# Fitting a helical minibinder to a PilZ domain protein

The starting design was a 91-residue minibinder that laid two helices across the strands and loops of a PilZ domain-containing protein from Sphingomicrobium.

Target sequence: MNARTNMESTRREERVALEGEVRSRHPGSKAYPTTIRNLSPGGCCVDLSYSPKHGERLWVTLPGLQPIEAQVCWNDGWTAGCAFTTPLYPAVFDTIRQRMEETKR

Starting binder: HLSPAEAAQAELDAHHEPMAHLQSDSVRRLPSRSPDRQVRVFRLIVLGAAEVQRDLKPSPDRKLRRMARDLKRRAERNYRRAQRAAARLAQ

Predicted structure:
């Protein structure tokens, strides 16, 4: 047996090395340039223009969507792993992947 | 009660996050052994600093305008330094 329950964890573990230029903000700030390093329905890895604290909230604006709330799970200087408060539905995730792929072309 | 200097810094922090980070030593503590990560981060900082300079251009506070210009120049120097380091590592 593994401590990992596989329902929500399986969806969140589907990380795609999907790079893109987006924007993000934290409470009380305007949105600033942010680079997505990878993305999954459950979260993302980002490069930020600041060093966030563990547990800090931020909002990431993905192509064609309203800002999505996330929490910092880890940071390594100015790179952070973030978990979305509400995981993306698979269809939404697929749409975002396509849009980010088109933007990079 | 905040002093005038503290109030100005709080306003900057609330709206101009890249400048707040450039005023702290945390920017200098970026992993120096990872030049490609430094390139990515300094690029974002330069972009943010350019937005701050643009936002502050109409401000009557000459000290804030000078700070924004100086921080952008510092970020640009760090970006170029990181780019050169990354280029050397790729050889």
């Amino acid at each position: 047996m593994n401590a990992r329950t596989n329902m929500e964890s399986t969806r969140r573990e589907e990380r795609v090395a999907l790079e893109g230029e987006v924007r993000s903000r934290h409470p009380g700030s305007k949105a600033y340039p942010t680079t997505i390093r990878n993305l999954s329905p459950g979260g993302c890895c980002v490069d930020l223009s600041y060093s966030p604290k563990h547990g800090e909230r931020l909002w990431v604006t993905l192509p064609g969507l309203q800002p999505i709330e996330a929490q910092v799970c880890w940071n390594d200087g100015w790179t952070a792993g973030c978990a979305f408060t509400t995981p993306l539905y698979p269809a939404v995730f697929d749409t975002i992947r396509q849009r980010m792929e088109e933007t990079k072309r | 009660h905040l002093s005038p200097a503290e109030a100005a810094q709080a306003e900057l922090d609330a709206h101009h996050e890249p400048m707040a980070h450039l005023q702290s030593d945390s920017v200098r503590r970026l992993p120096s052994r990872s030049p490609d990560r430094q390139v990515r981060v300094f690029r974002l900082i330069v972009l943010g600093a350019a937005e701050v300079q643009r936002d502050l251009k109409p401000s009557p506070d000459r000290k804030l305008r000078r700070m924004a210009r100086d921080l952008k120049r510092r970020a640009e120097r760090n970006y170029r330094r990181a780019q050169r380091a990354a280029a050397r590592l790729a050889q």

On the binder's first helix, Pro18 rested on the target's Tyr32, His21 met Tyr50, Ser51 and Trp78, and Val27 and Leu30 leaned on that same tryptophan. On the second helix, Leu44 nestled among the target's Pro33, Thr34, Asp47, Leu48 and Ser49, while Val41 and Ile45 reached Trp78. Salt bridges joined binder Arg37, Arg40 and Arg43 to target Asp76, Asp47 and Glu21, respectively. Farther along, binder Glu51 paired with the target's Arg23 and Lys30, and binder Asp55 with that lysine too.

A script chose the swaps, making each on the best design so far, called the baseline. All structures and binding outcomes here were computed from a model's assessment of the interface, and none was measured.

## The charged side chains and their neighbors

The first mutant changed binder arginine 43 to histidine, and it ranked far lower. Arg43 had formed a salt bridge with the target's Glu21, whereas the mutant could not be placed reliably on the target. Histidine is shorter and mostly uncharged at neutral pH, so it probably lacked both the reach and the charge for that pairing.

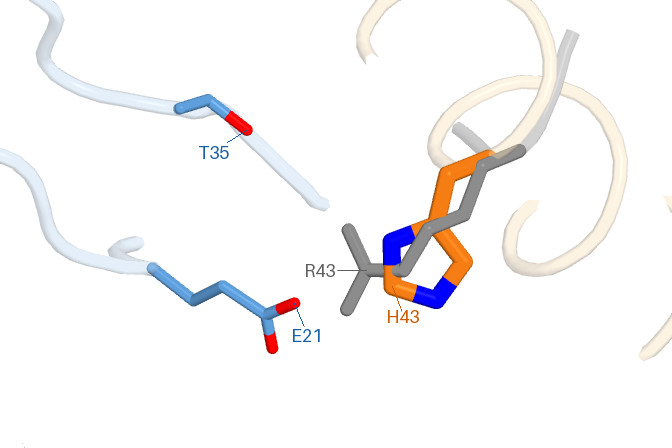
Binder arginine 43 to histidine, with the old side chain in gray, the new one in orange, and target Glu21 and Thr35 in blue. These views use one predicted model apiece and draw its polar contacts as dashes; the text goes by what most predictions agree on, which may be fewer bonds.

Swapping leucine 30 to valine made predicted binding much weaker. Leu30 had lain against the target's Trp78, and with valine no dependable arrangement emerged. Both residues are hydrophobic, but valine is shorter and less comfortable in a helix, and either difference may have mattered.

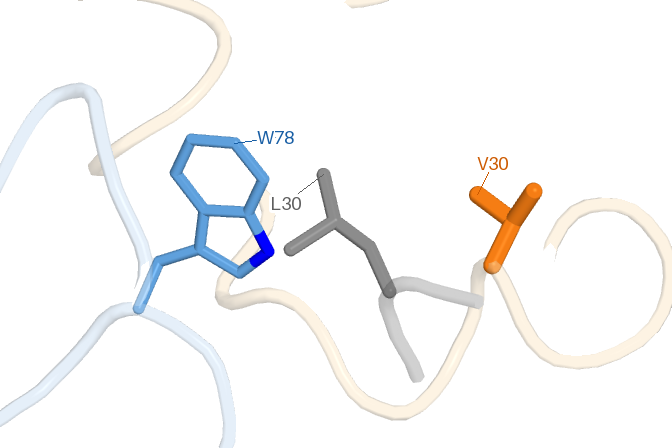
Leucine 30 to valine beside target Trp78, with the mutant laid onto the baseline's pose.

With glycine 48 to leucine, predicted affinity fell sharply. Gly48 had made no consistent contact with the target, and the mutant's position was uncertain, so the contacts offered no explanation. One possibility is that the partners needed the room left by glycine's lack of a side chain.

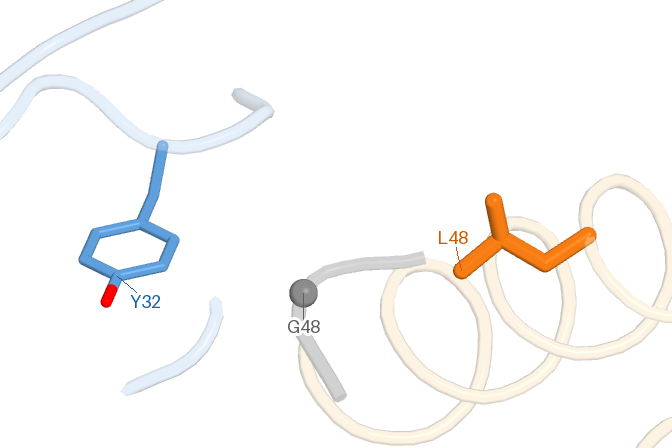
Glycine 48 to leucine near target Tyr32, overlaid on the baseline's pose.

Changing the binder's arginine 37 to leucine greatly weakened the modelled interaction. The arginine had paired with the target's Asp76, and the mutant found no convincing way to sit. Leucine cannot form a salt bridge, and its short, branched side chain may have offered nothing in exchange.

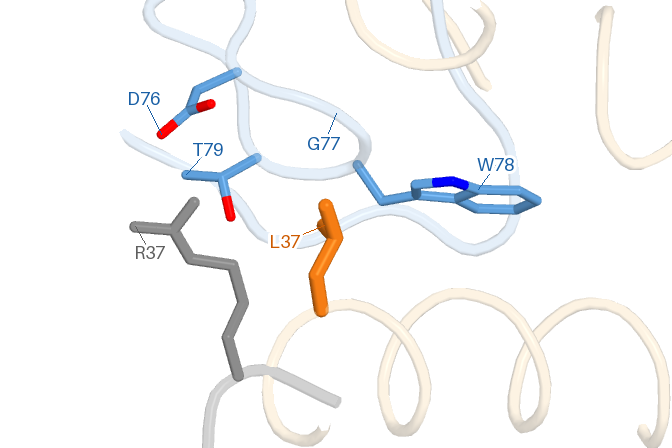
Binder arginine 37 to leucine on the baseline's pose, with target Asp76, Gly77, Trp78 and Thr79.

## Along the first helix

Next came glutamine 23 to methionine, which ranked far higher. Gln23 had had no regular partner, but Met23 settled against the target's Tyr32 and Ser49. The binder also shifted: its His16 now touched target Lys30 and Tyr32 and hydrogen-bonded to the tyrosine, while its His21 left Trp78.

Methionine's flexible, sulfur-containing side chain fits well against aromatic rings. The gain probably reflected both that fit and the contacts that came with the shift. This mutant became the baseline.

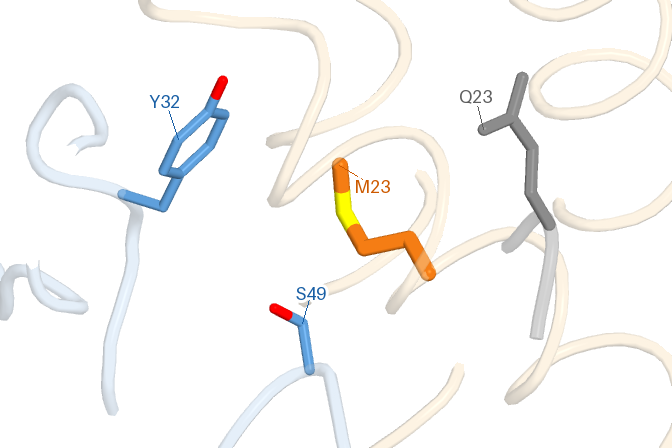
Glutamine 23 to methionine with target Tyr32 and Ser49, the old binder laid onto the new pose.

Predicted affinity dropped steeply on changing leucine 12 to phenylalanine. In the new baseline, Leu12 had rested on the target's Lys30, whose long carbon chain offers a greasy surface despite its charged tip. Phe12 made no lasting contact. Binder His16 also stopped packing against target Tyr32, and binder Met19 left target His26, suggesting that the rigid ring unsettled this stretch of helix.

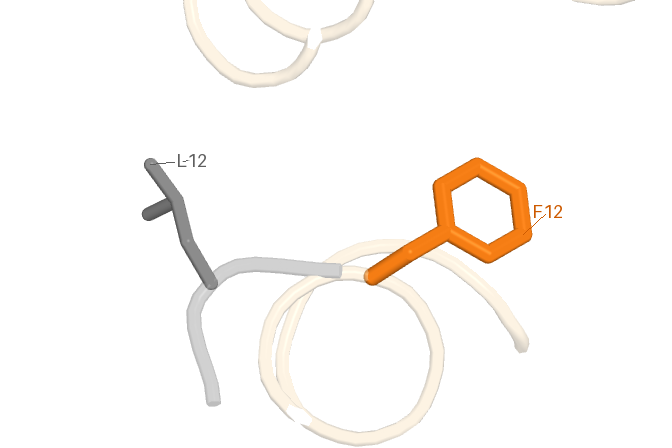
Leucine 12 to phenylalanine, with the old binder laid onto the new pose and no target residue near enough to draw.

The swap of proline 31 to alanine ranked far below the baseline. Pro31, at the end of the first helix, had touched the target's Trp78, and the mutant gave no trustworthy complex. Proline's ring may have supplied both a packing surface and a backbone constraint ahead of the loop.

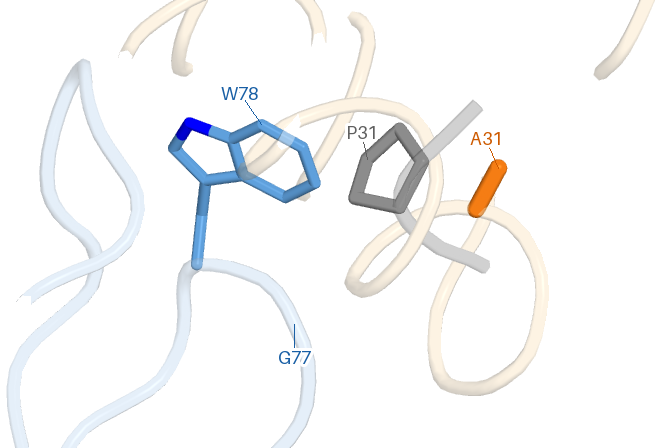
Proline 31 to alanine near target Gly77 and Trp78, superimposed on the baseline's pose.

Turning histidine 15 to glutamine strengthened predicted binding. Both residues lay against the target's Lys30 and made a backbone-to-backbone hydrogen bond with it, so the contacts did not explain the gain. The more flexible glutamine may simply have fitted that loop more easily. Gln15 was carried forward with Met23.

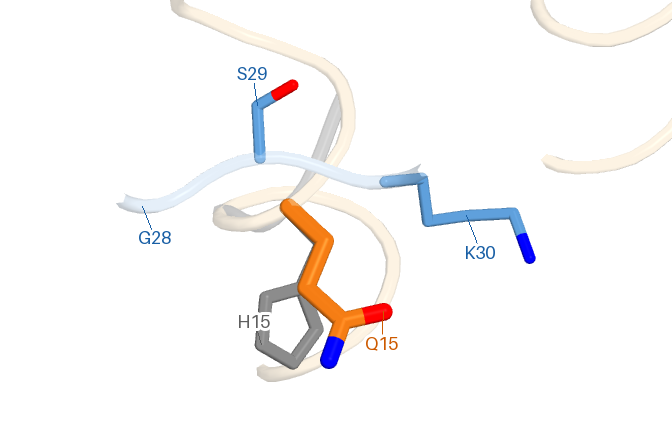
Histidine 15 to glutamine alongside target Gly28, Ser29 and Lys30.

## The target's strands and Trp78

For leucine 44 to lysine, the modelled interaction became much weaker. Leu44 had spanned the target's Pro33, Thr34, Asp47, Leu48 and Ser49. Of these, Lys44 kept only Thr34, adding a salt bridge to Glu21 and a hydrogen bond to Thr35. Elsewhere, binder Gln15 lost its backbone bond to Lys30, and the target's Trp78 lost its hydrogen bond with binder Ser26 and its contact with binder Arg29. The new polar pairings apparently could not replace a well-seated hydrophobic side chain.

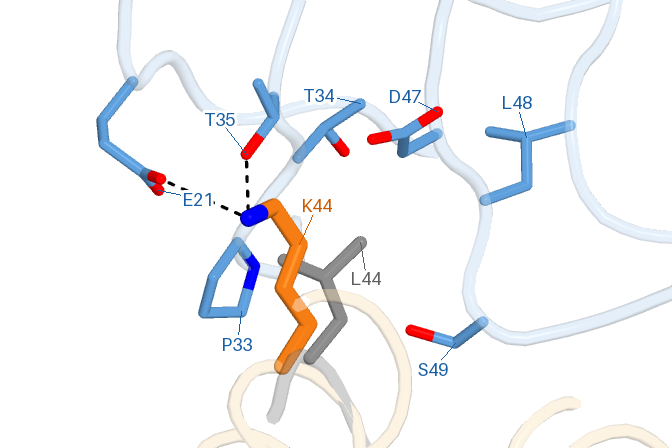
Leucine 44 to lysine among target Glu21, Pro33, Thr34, Thr35, Asp47, Leu48 and Ser49.

Serine 26 to isoleucine brought a large fall in predicted affinity. Ser26 had sat against the target's Trp78, hydrogen-bonding to it and to the backbone of Ser49. The mutant could not be positioned with confidence. Isoleucine has no hydroxyl and is considerably bulkier, which likely made it a poor match for this small polar site.

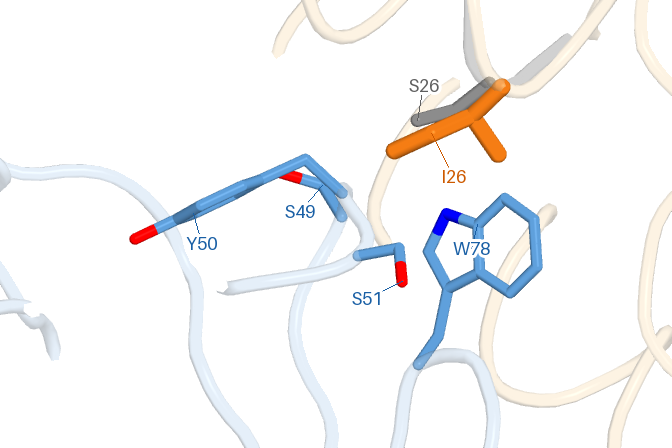
Serine 26 to isoleucine on the baseline's pose, with target Ser49, Tyr50, Ser51 and Trp78.

When the swap was binder arginine 37 to methionine, predicted affinity rose. The salt bridge to target Asp76 disappeared, and Met37 lay against Trp78 instead. Binder Leu30 and Arg33 also came into contact with that ring, while Pro31 moved off it.

The salt bridge was therefore replaceable, at least here. Long, unbranched methionine may have reached the tryptophan where leucine could not, although the two were tried on different baselines. Met37 joined Gln15 and Met23 in the baseline.

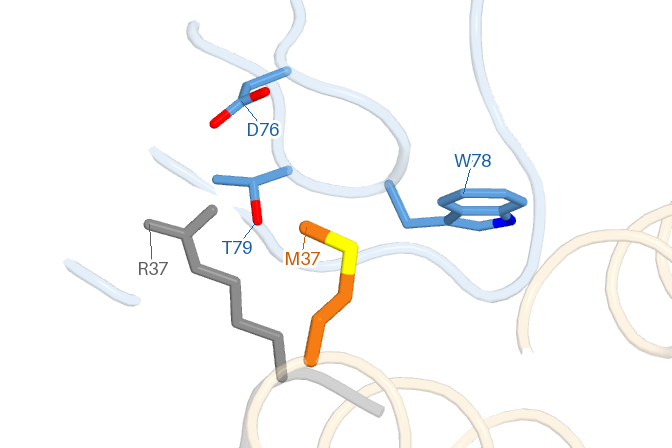
Binder arginine 37 to methionine with target Asp76, Trp78 and Thr79.

The mutant carrying arginine 43 to leucine ranked far lower. In this baseline, Arg43 had both paired with the target's Glu21 and hydrogen-bonded to Thr35. Leucine can do neither, and no reliable pose was found. Together with the histidine result, this suggested a need for a long, positively charged side chain.

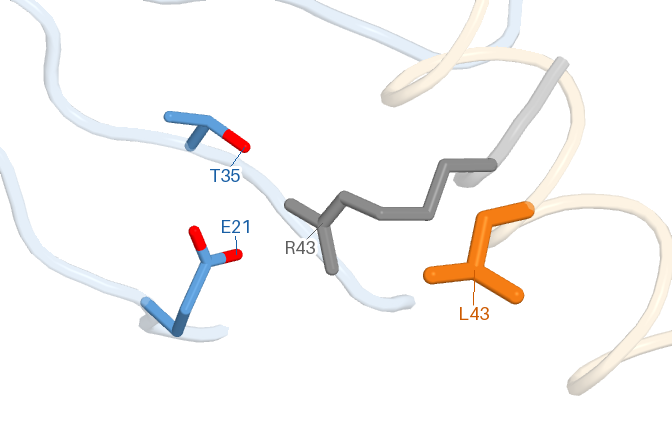
Arginine 43 to leucine facing target Glu21 and Thr35, laid onto the baseline's pose.

Predicted binding was far weaker after changing valine 41 to glutamate. Glu41 still touched the target's Trp78, as valine had, but binder Arg29 and Leu30 left the ring and Ile45 moved onto it. Binder Ser26 also switched its hydrogen bond from the backbone of target Ser49 to that of Ser51. A carboxylate is costly to shield from water, and it probably disturbed the largely nonpolar cluster around the tryptophan.

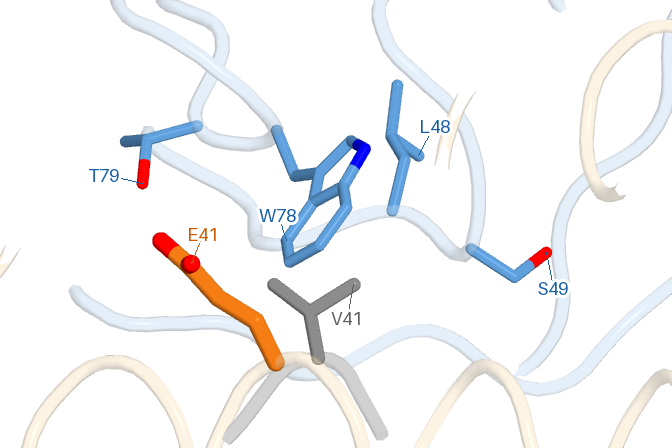
Valine 41 to glutamate with target Leu48, Ser49, Trp78 and Thr79.

## The target's stretch from His26 to Pro33

Changing histidine 16 to aspartate weakened the modelled interaction severely. His16 had lain against the target's Lys30 and Tyr32 and hydrogen-bonded to the latter, and the mutant had no well-defined placement. Although an acid near a lysine might look attractive, aspartate probably could not reproduce the ring's reach and flat surface.

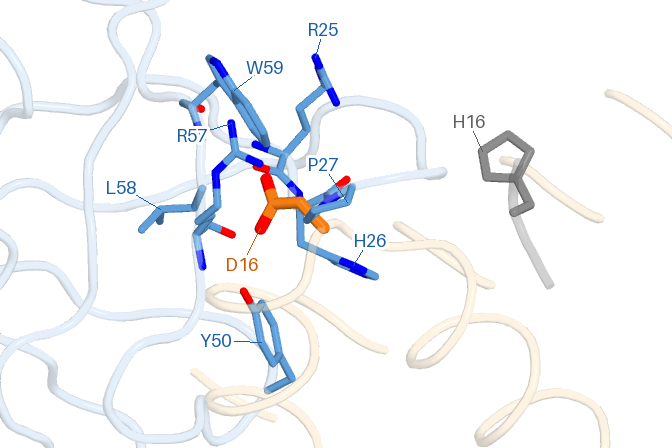
Histidine 16 to aspartate on the baseline's pose, with target residues including Arg25, His26, Tyr50 and Trp59.

Proline 18 to isoleucine left predicted affinity about the same. Pro18 had only grazed the target's His26 in this baseline, whereas Ile18 rested on Gly28. Binder Gln15 also picked up target Ser29, and binder Glu51 picked up Pro33. These extra contacts apparently added little, and the swap was not kept.

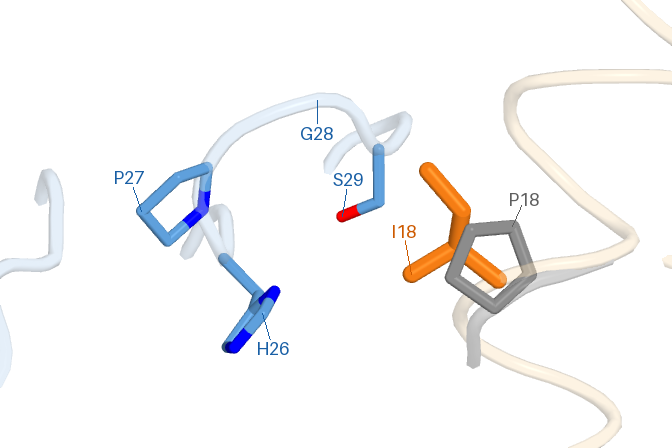
Proline 18 to isoleucine beside target His26, Pro27, Gly28 and Ser29.

At the same position, proline 18 to glutamate ranked roughly level with the baseline. Like proline, Glu18 merely brushed the target's His26, and binder Glu51 again gained contact with Pro33. With such different side chains faring alike, position 18 looked peripheral. Proline stayed.

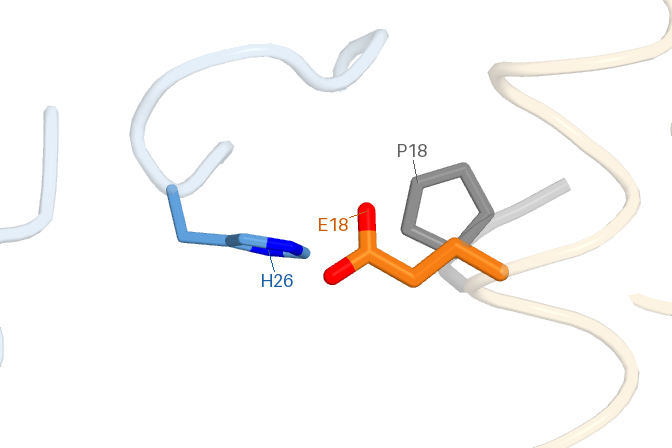
Proline 18 to glutamate next to target His26.

With glycine 48 to alanine, predicted binding became much weaker. Gly48 had skimmed the target's Tyr32 and Pro33, but Ala48 held no stable contact, and binder Arg29 and Arg33 came away from Trp78. Alanine normally favors a helix more than glycine does. This result, like the earlier one with leucine, therefore hinted that the site had no room for a side chain.

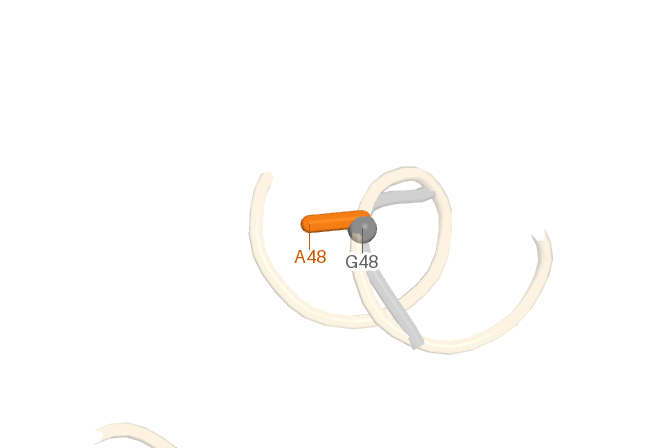
Glycine 48 to alanine, with the old binder laid onto the new pose and no target residue within drawing range.

## The whole interface

The best design carried three swaps: histidine 15 to glutamine, glutamine 23 to methionine and arginine 37 to methionine. It ranked far higher than the starting design, and its interface was predicted with confidence.

Final binder: HLSPAEAAQAELDAQHEPMAHLMSDSVRRLPSRSPDMQVRVFRLIVLGAAEVQRDLKPSPDRKLRRMARDLKRRAERNYRRAQRAAARLAQ

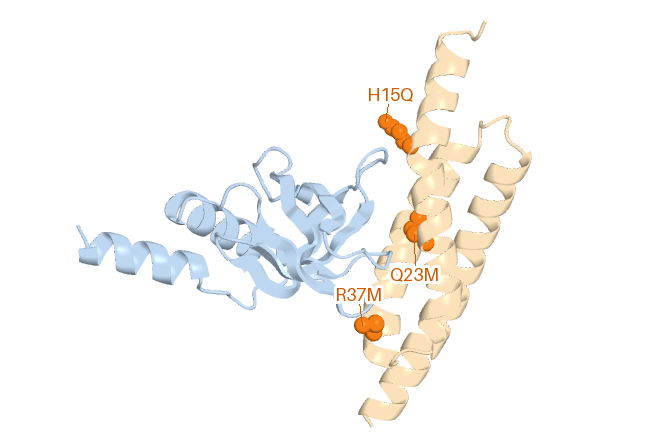
The final complex, with the target in pale blue, the binder in pale orange and the side chains that differ from the start as orange spheres.

The predictions favored a binder that covered the target's Tyr32 and Trp78. At Tyr32, that meant a flexible hydrophobic methionine at binder position 23 and a hydrogen-bonding histidine ring at 16, with Leu12 and Gln15 lying along the target's nearby Lys30. Around Trp78, it meant nonpolar side chains at binder positions 30, 37 and 41, and a small, hydrogen-bonding serine at 26. Shape appeared to matter as much as greasiness, since leucine was preferred to valine at 30, and methionine helped at 37 where leucine, on an earlier baseline, had hurt.

Across the target's strands, the predictions favored a hydrophobic leucine at binder position 44 and a long, positive arginine at 43 to reach target Glu21 and Thr35. They argued against putting charge into the packing at 41 or 44, an acid at 16, extra bulk at 12 or 26, or alanine in place of Pro31. Binder position 18 tolerated both a hydrophobic and an acidic replacement, whereas at 48 even a methyl group was disfavored.